Scientist: The target is a DUF1425 domain-containing protein from Pasteurellaceae: MMFKWVPFAIFSLFLTACGNNPQSYITGKSEPIVNIDAAINPYIEINAKSDSLSVKNVSQHPLQMVYKLFWYDKLGVSQSNDIEELGKNWQSLWLNAQEKQNISLVKPTIESENYRIYIKK

The starting binder is this antibody Fv: VH: EVQLVQSGAEVKKPGSSVKVSCKASGGNFRSAEISWVRQAPGQGLEWMGAIIVIKDYPNYAQKFQGRVTITADESTSTAYMELSSLRSEDTAVYYCARYDFSSGGGWYWGQGTLVTVSS VL: NFMLTQPHSVSESPGKTVTISCTRSSGSITDDHVQWYQQRPGSAPTTVIYENNKRASGVPDRFSGSIDSSSNSASLTISGLKTEDEADYYCQSWDSDTFVDVFGGGTKLTVL

Here is the predicted structure of the unmutated complex.
């Protein structure tokens, strides 16, 4: 009986492909991209959603940081001048120990859909 | 009310290791930062390191880098400090402390643990 | 990276006022908050001042903290000095560049 090769091939491929929950890749909207500099990452928690953004200082010490937002439309087209934005408009963020602050999400255009946040010391 | 209770005094030989425990009660251990500070006889306070519990992130003073290990166990609300390669100069009282700015004076120190290193 | 320098000892008579200094060697004293701890012989430290000038719970209002950016220092001031104030006092701050706590060397207060 040619018994066992077909089950091995099916076993290998299907276990790798079928166990996942792929729906997060095809929703048409993506979560904001969060880039945290390694120097401050252990001391903060960021909760970034399409309609809210907060940063919490999880340390026992005040933290001084800067952040910048970049906005994109539904097609991923930048809604701001990236070169000028990178060279300008870092916003200051001071958090006392254990403090959480909400960051305002002011869209630069009506086409703005998603944002990317960069945060560093 | 937050309380920090440390393990009892220890006598150690040079070259061995010691592990001091710090059990927290009250407050929220997961949100805590637990610091370790030692005091040699007749000397001042010396910061050794701390751990941010929620991040499982220890940070060490340069002097102790490579000899100290700080950990936390959320299931028992207990932080630990282990110091290896002990020398007579490591004879000290070892304190844990939790800083809590939200309670208006909730700075809490453990009672201290005397570690004596002698041959 | 920075040091906090305190006088080794200070003394003063009951009822008088004493000031203990804490001078930061590099960077600004205003870069982080300063705490003050009291330690009586044989006891663990206790907090007396946090966040530069806030008194911990149960600390008498005759204890006060201050910052002087021109001298790059913090001060603990104790007015109406009592014999029970005799203790070692430590300042502490945080180095925001290296994320470590820094303690001053301590000051022995004697009440004569």
């Amino acid at each position: 009986m040619m018994f066992k090769w077909v089950p091995f091939a099916i076993f290998s491929l299907f276990l790798t492909a079928c166990g996942n929950n792929p729906q997060s890749y095809i929703t048409g909207k993506s979560e904001p991209i969060v880039n945290i500099d390694a120097a401050i990452n252990p001391y903060i928690e960021i909760n970034a959603k399409s309609d809210s953004l907060s940063v919490k200082n999880v340390s026992q010490h005040p933290l001084q940081m800067v952040y910048k937002l970049f906005w994109y439309d539904k097609l991923g087209v930048s809604q701001s001048n990236d070169i000028e934005e990178l060279g300008k408009n870092w916003q200051s963020l001071w958090l006392n120990a254990q403090e959480k602050q909400n960051i305002s999400l002011v869209k630069p255009t009506i086409e703005s859909e998603n944002y990317r946040i960069y945060i560093k010391k | 009310e937050v309380q920090l209770v440390q393990s009892g005094a220890e006598v150690k030989k040079p070259g061995s290791s010691v592990k001091v425990s710090c059990k927290a009660s009250g407050g929220n251990f997961r949100s805590a930062e637990i610091s370790w500070v030692r005091q040699a006889p007749g000397q001042g306070l010396e910061w050794m390191g701390a751990i941010i519990v929620i991040k499982d992130y220890p940070n060490y003073a340069q002097k102790f880098q490579g000899r100290v290990t700080i950990t936390a166990d959320e299931s028992t609300s207990t932080a630990y400090m282990e110091l290896s390669s002990l020398r007579s100069e490591d004879t000290a009282v070892y304190y844990c402390a939790r800083y809590d700015f939200s309670s208006g004076g909730g700075w809490y120190w453990g009672q201290g643990t005397l570690v004596t290193v002698s041959s | 990276n920075f040091m906090l320098t305190q006088p080794h000892s200070v003394s003063e008579s009951p009822g008088k006022t004493v000031t203990i200094s804490c001078t930061r060697s590099s960077g600004s004293i205003t870069d982080d908050h300063v705490q003050w701890y009291q330690q009586r012989p044989g006891s663990a430290p206790t907090t007396v001042i946090y966040e530069n000038n806030k008194r911990a719970s149960g600390v008498p209002d005759r204890f006060s903290g201050s910052i002087d950016s021109s001298s790059n220092s913090a001060s603990l001031t104790i007015s109406g000095l009592k014999t029970e104030d005799e203790a070692d006092y430590y300042c502490q701050s945080w180095d925001s560049d290296t994320f470590v706590d820094v303690f001053g060397g301590g000051t022995k207060l004697t009440v004569l």

Where do they meet?

Colleague: The antibody covers a helical turn at target N41 to Y43, a loop from V58 to H61, and nearby residues including A97 and K121. Numbering is sequential along each chain. The structures, and whether a change helps, harms or maintains binding, are computed rather than measured.

Scientist: What happens with heavy-chain I52->R/Y99->T?

Colleague: I52 rests against target Y43, while Y99 lies on target Q60 and hydrogen-bonds to it through its own backbone. The mutant ranks lower. It cannot be placed reliably on the target, so there are no contacts to explain why.

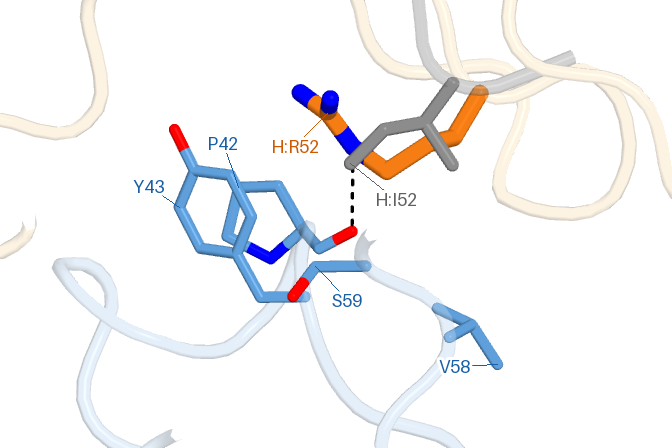
Heavy-chain I52->R, with the old side chain gray, the new one orange, and target P42, Y43, V58 and S59 blue. Dashes in these pictures mark polar contacts in a single prediction; the text goes by what most predictions agree on, which may be fewer bonds.

Scientist: And light-chain W94->Y/D101->E?

Colleague: W94 touches target H61 and L63, and D101 hydrogen-bonds to that histidine. The predicted effect is strongly positive, and this becomes the parent sequence. Y94 touches only H61, and E101 keeps the hydrogen bond. A smaller ring and a longer acid may fit around the histidine better, though neither change can be credited alone.

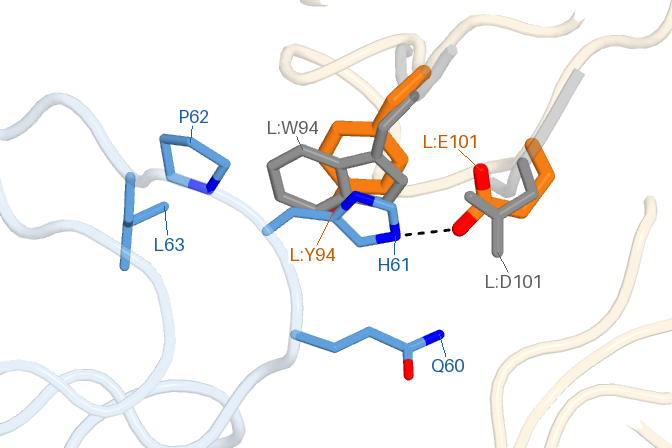
Light-chain W94->Y/D101->E beside target Q60, H61, P62 and L63.

Scientist: How does heavy-chain E33->N/I54->Y compare?

Colleague: E33 lies against target Q60 and hydrogen-bonds to its backbone, while I54 touches target V58. This ranks lower than the parent sequence. Yet N33 bonds to the backbone of target V58 and Q60, and Y54 adds a hydrogen bond to target E45. These extra contacts leave the decline unexplained.

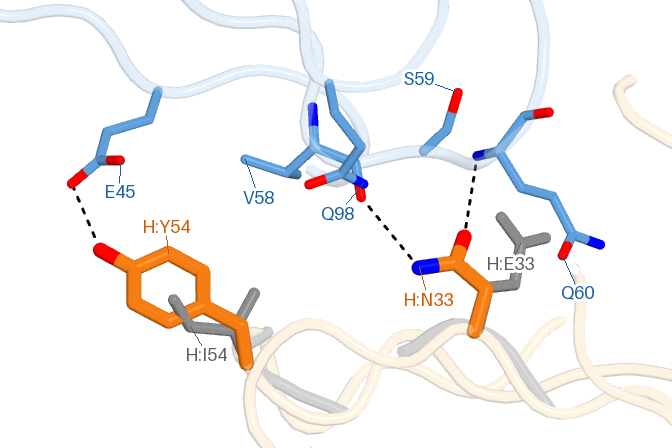
Heavy-chain E33->N/I54->Y near target E45, V58, S59 and Q60.

Scientist: What about light-chain D97->R/F99->V?

Colleague: D97 grazes target K121, and F99 sits against target Y43 and K121. The predicted effect is negative. R97 finds no lasting partner, V99 reaches only Y43, and light-chain S96 loses its backbone hydrogen bond to K121. Charge repulsion, a smaller side chain or both may loosen the hold on that lysine.

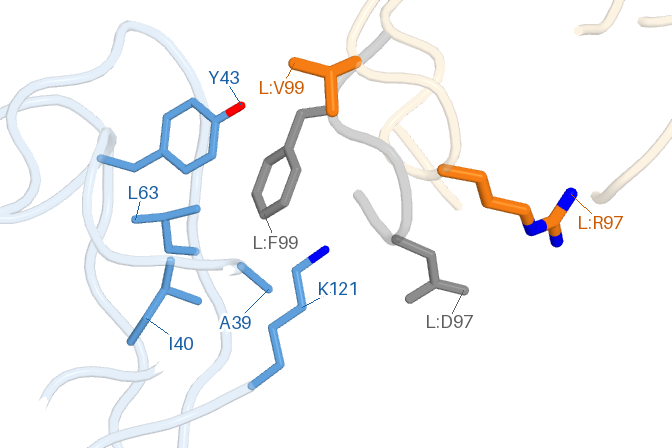
Light-chain D97->R/F99->V with target A39, Y43 and K121.

Scientist: What does heavy-chain F101->S do?

Colleague: F101 covers target Q60, A97 and Q98. The predicted effect is about neutral, and the parent sequence keeps phenylalanine. Serine only brushes those residues, suggesting that the ring's packing contributes little overall.

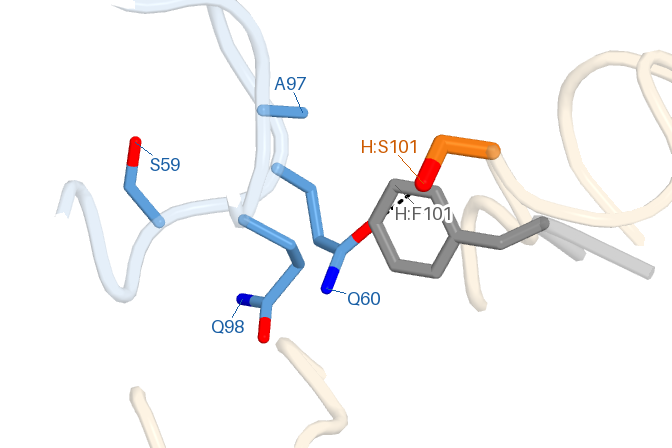
Heavy-chain F101->S beside target S59, Q60, A97 and Q98.

Scientist: And heavy-chain P58->A?

Colleague: This CDR-H2 proline has no persistent contact with the target. The mutant ranks higher and becomes the parent sequence. Alanine has none either, so contacts give no explanation. Removing proline's backbone constraint might let neighboring heavy-chain residues settle more comfortably.

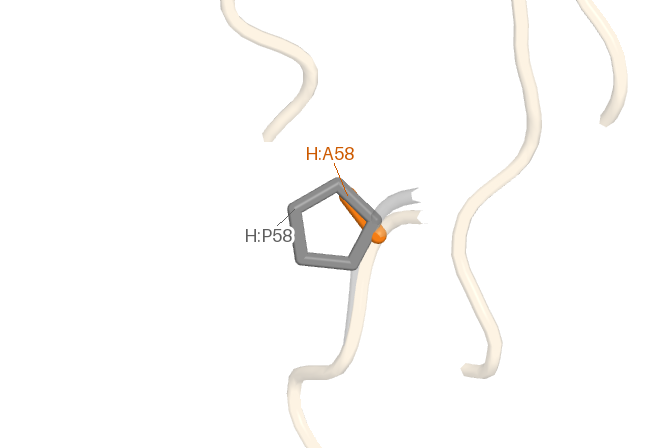
Heavy-chain P58->A, with no target residue close enough to draw.

Scientist: How about light-chain Y94->D/F99->Q?

Colleague: These CDR-L3 rings meet the target, Y94 at H61 and F99 at Y43 and K121. Here the predicted effect is strongly negative. No dependable binding arrangement emerges. Plausibly, the polar replacements cannot supply the broad packing surfaces of the rings.

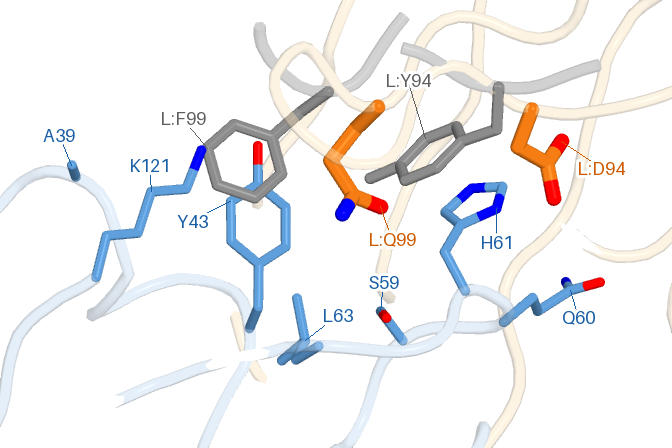
Light-chain Y94->D/F99->Q near target Y43, H61, L63 and K121.

Scientist: What comes of heavy-chain Y57->F/light-chain F99->L?

Colleague: Y57 leans on target P42 and Y43, and F99 on target Y43 and K121. The pair ranks lower. F57 preserves the tyrosine's contacts, whereas L99 no longer reaches K121. That shorter reach may be the cost, but the missing hydroxyl at heavy-chain 57 could matter too.

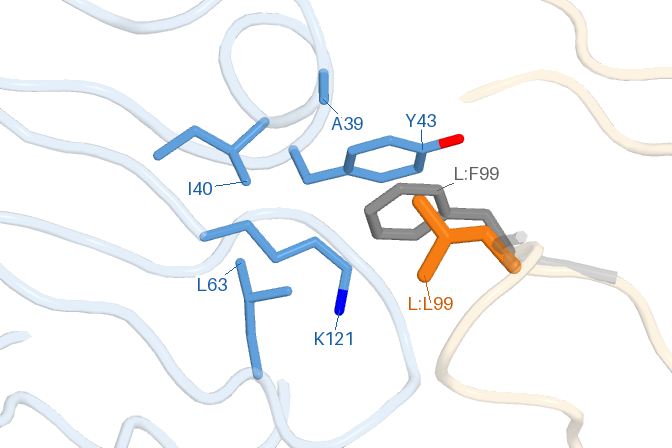
Light-chain F99->L with target I40, Y43 and K121.

Scientist: And heavy-chain F101->N/light-chain E101->M?

Colleague: The phenylalanine contacts target Q60, A97 and Q98, and the glutamate hydrogen-bonds to target H61. This mutant ranks far lower. The asparagine bonds to the backbone of target A97, but the methionine makes no stable contact. Since serine is tolerated at heavy-chain 101, the lost bond to H61 seems the likelier cause, although it is not isolated.

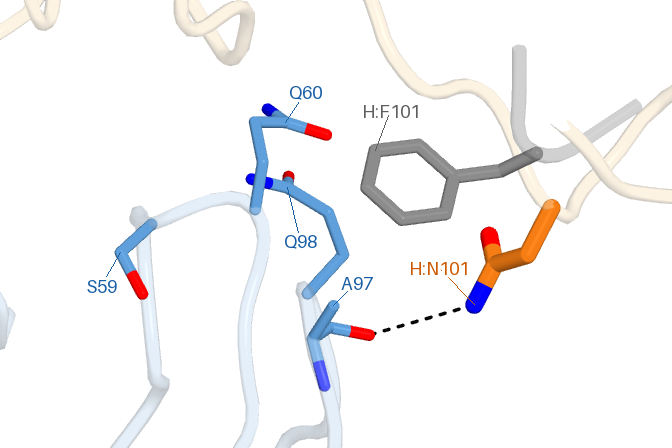
Heavy-chain F101->N beside target Q60, A97 and Q98.

Scientist: What about heavy-chain E33->D/F101->N?

Colleague: E33 bonds to the backbone of target Q60, and F101 spans target Q60, A97 and Q98. The predicted effect is negative. D33 retains that bond, and N101 touches only A97. Elsewhere, heavy-chain I52 leaves target S59, heavy-chain Y57 leaves target Y43, and heavy-chain S31 replaces Y99 in bonding to target Q60. The heavy chain may be shifting into a poorer fit.

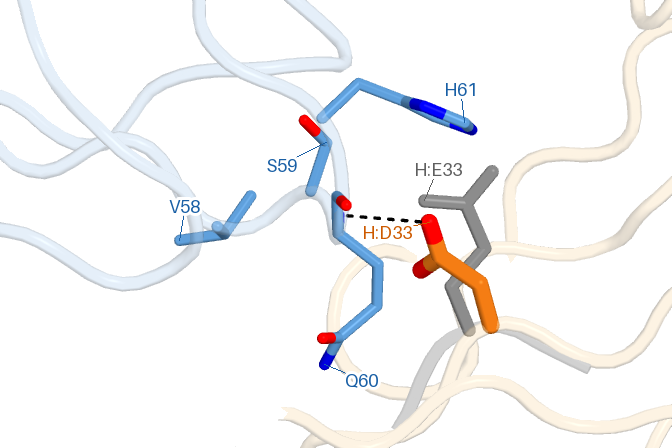
Heavy-chain E33->D near target V58, S59, Q60 and H61.

Scientist: How does heavy-chain F101->S/W107->Y fare?

Colleague: F101 has those same contacts, while W107, also in CDR-H3, skims target Q60 and H61. The mutant ranks lower. Y107 remains marginal and S101 has no regular contact. Because serine alone is neutral in an earlier parent sequence, the tryptophan may matter, perhaps by supporting the loop.

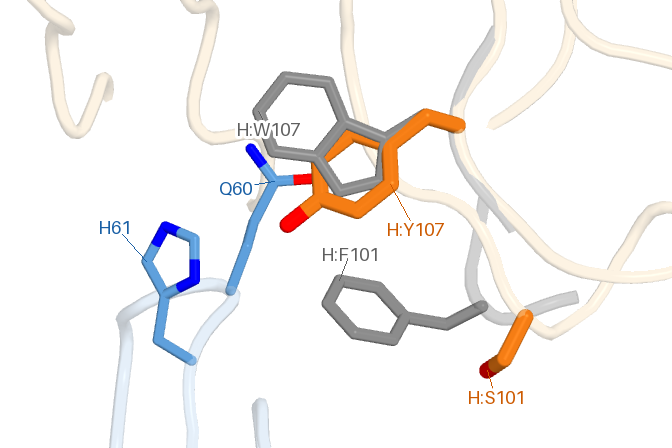
Heavy-chain F101->S/W107->Y by target Q60 and H61, with the old binder laid onto the new pose.

Scientist: And heavy-chain G105->D/light-chain F99->I?

Colleague: G105 has no sustained target contact, while F99 meets target Y43 and K121. Together their replacements have a negative predicted effect. D105 gains no partner, and I99 only grazes Y43 and K121. Lost aromatic packing is again a plausible reason, though CDR-H3 may also need glycine's flexibility.

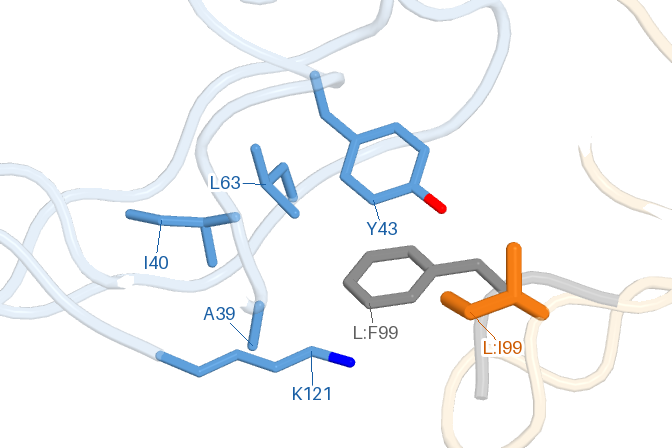
Light-chain F99->I with target A39, Y43 and K121.

Scientist: What happens with heavy-chain Y99->H/F101->S?

Colleague: Y99 touches target Q60 and bonds to it through its own backbone, and F101 lies over target Q60, A97 and Q98. The predicted effect is positive, so both changes enter the parent sequence. H99 keeps the packing without the bond, while S101 hydrogen-bonds to Q60 through both backbone and side chain. Serine makes no such bonds with Y99 present, so the smaller histidine may let it approach.

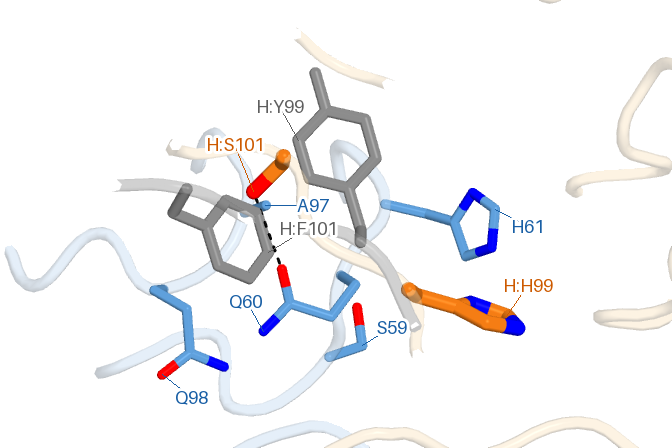
Heavy-chain Y99->H/F101->S beside target Q60, H61, A97 and Q98.

Scientist: What does heavy-chain K55->T do?

Colleague: K55 hydrogen-bonds to the backbone of target N41 and I44 and lies along target P42 and V58. Threonine ranks lower. It bonds only to the backbone of P42. Lysine's length and positive tip probably suit the carbonyls around this helical turn.

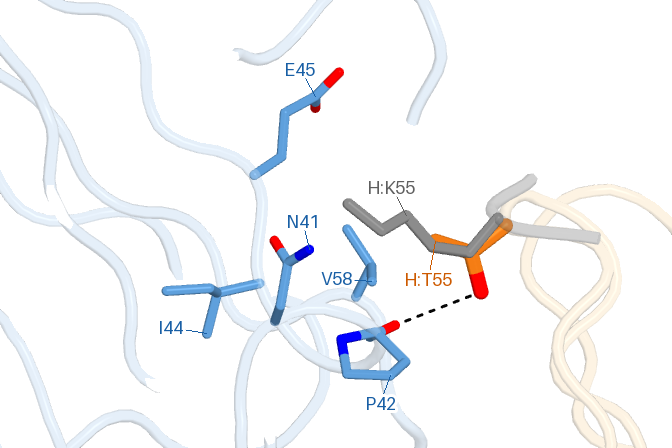
Heavy-chain K55->T near target N41, P42, I44 and V58.

Scientist: And heavy-chain I52->Y/light-chain D97->E?

Colleague: I52 nestles among target Y43, V58 and S59, and D97 just reaches target K121. The mutant ranks far lower. Y52 keeps Y43 and S59 but loses V58, while E97 forms a salt bridge with K121. The bulky ring may fit poorly enough to outweigh the bridge, though the two effects are not separated.

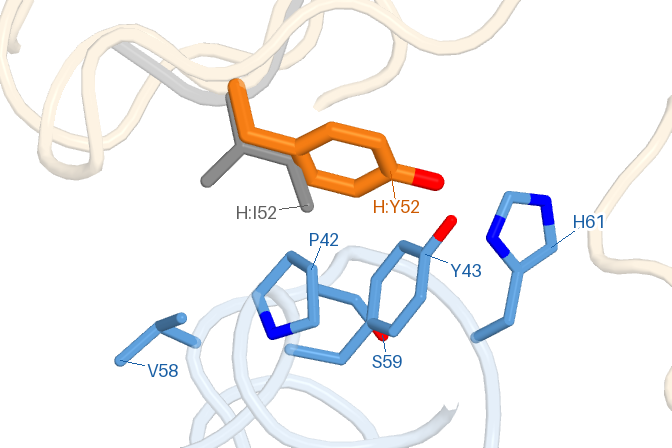
Heavy-chain I52->Y among target Y43, V58 and S59.

Scientist: Which design is best overall?

Colleague: It carries heavy-chain P58->A/Y99->H/F101->S and light-chain W94->Y/D101->E. It ranks far higher than the start, with moderate confidence in its predicted interface. Its sequence is: VH: EVQLVQSGAEVKKPGSSVKVSCKASGGNFRSAEISWVRQAPGQGLEWMGAIIVIKDYANYAQKFQGRVTITADESTSTAYMELSSLRSEDTAVYYCARHDSSSGGGWYWGQGTLVTVSS VL: NFMLTQPHSVSESPGKTVTISCTRSSGSITDDHVQWYQQRPGSAPTTVIYENNKRASGVPDRFSGSIDSSSNSASLTISGLKTEDEADYYCQSYDSDTFVEVFGGGTKLTVL

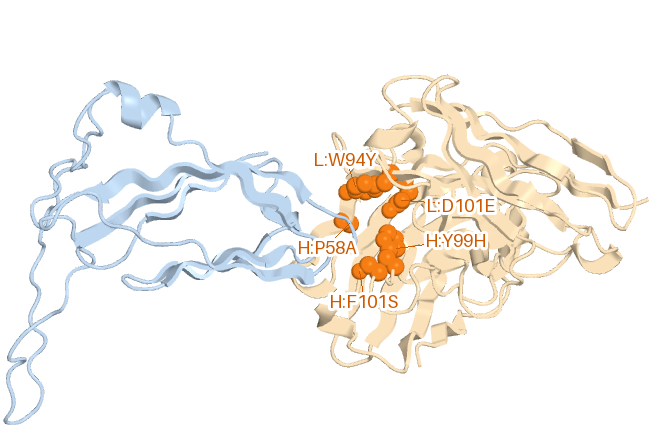
The final complex, with the target pale blue, the binder pale orange and side chains that differ from the start as orange spheres.

Scientist: So what does this target want from a binder?

Colleague: The predictions favor hydrogen bonds and modestly sized rings around target Q60 and H61. Heavy-chain E33, H99 and S101 surround the glutamine, while light-chain Y94 and E101 hold the histidine. At the helical turn and target V58, they favor a long lysine at heavy-chain 55, flanked by isoleucines at 52 and 54 and tyrosine at 57, with alanine rather than proline at 58. An aromatic ring at light-chain 99 spans target Y43 and K121, and the backbone of light-chain S96 helps hold that lysine.

They disfavor shortening heavy-chain K55. With less certainty, because the changes come in pairs, they also disfavor bulky residues at heavy-chain 52, losing the rings at light-chain 94 and 99, and a nonpolar residue at light-chain 101. An added hydrogen bond or salt bridge does not guarantee better predicted binding.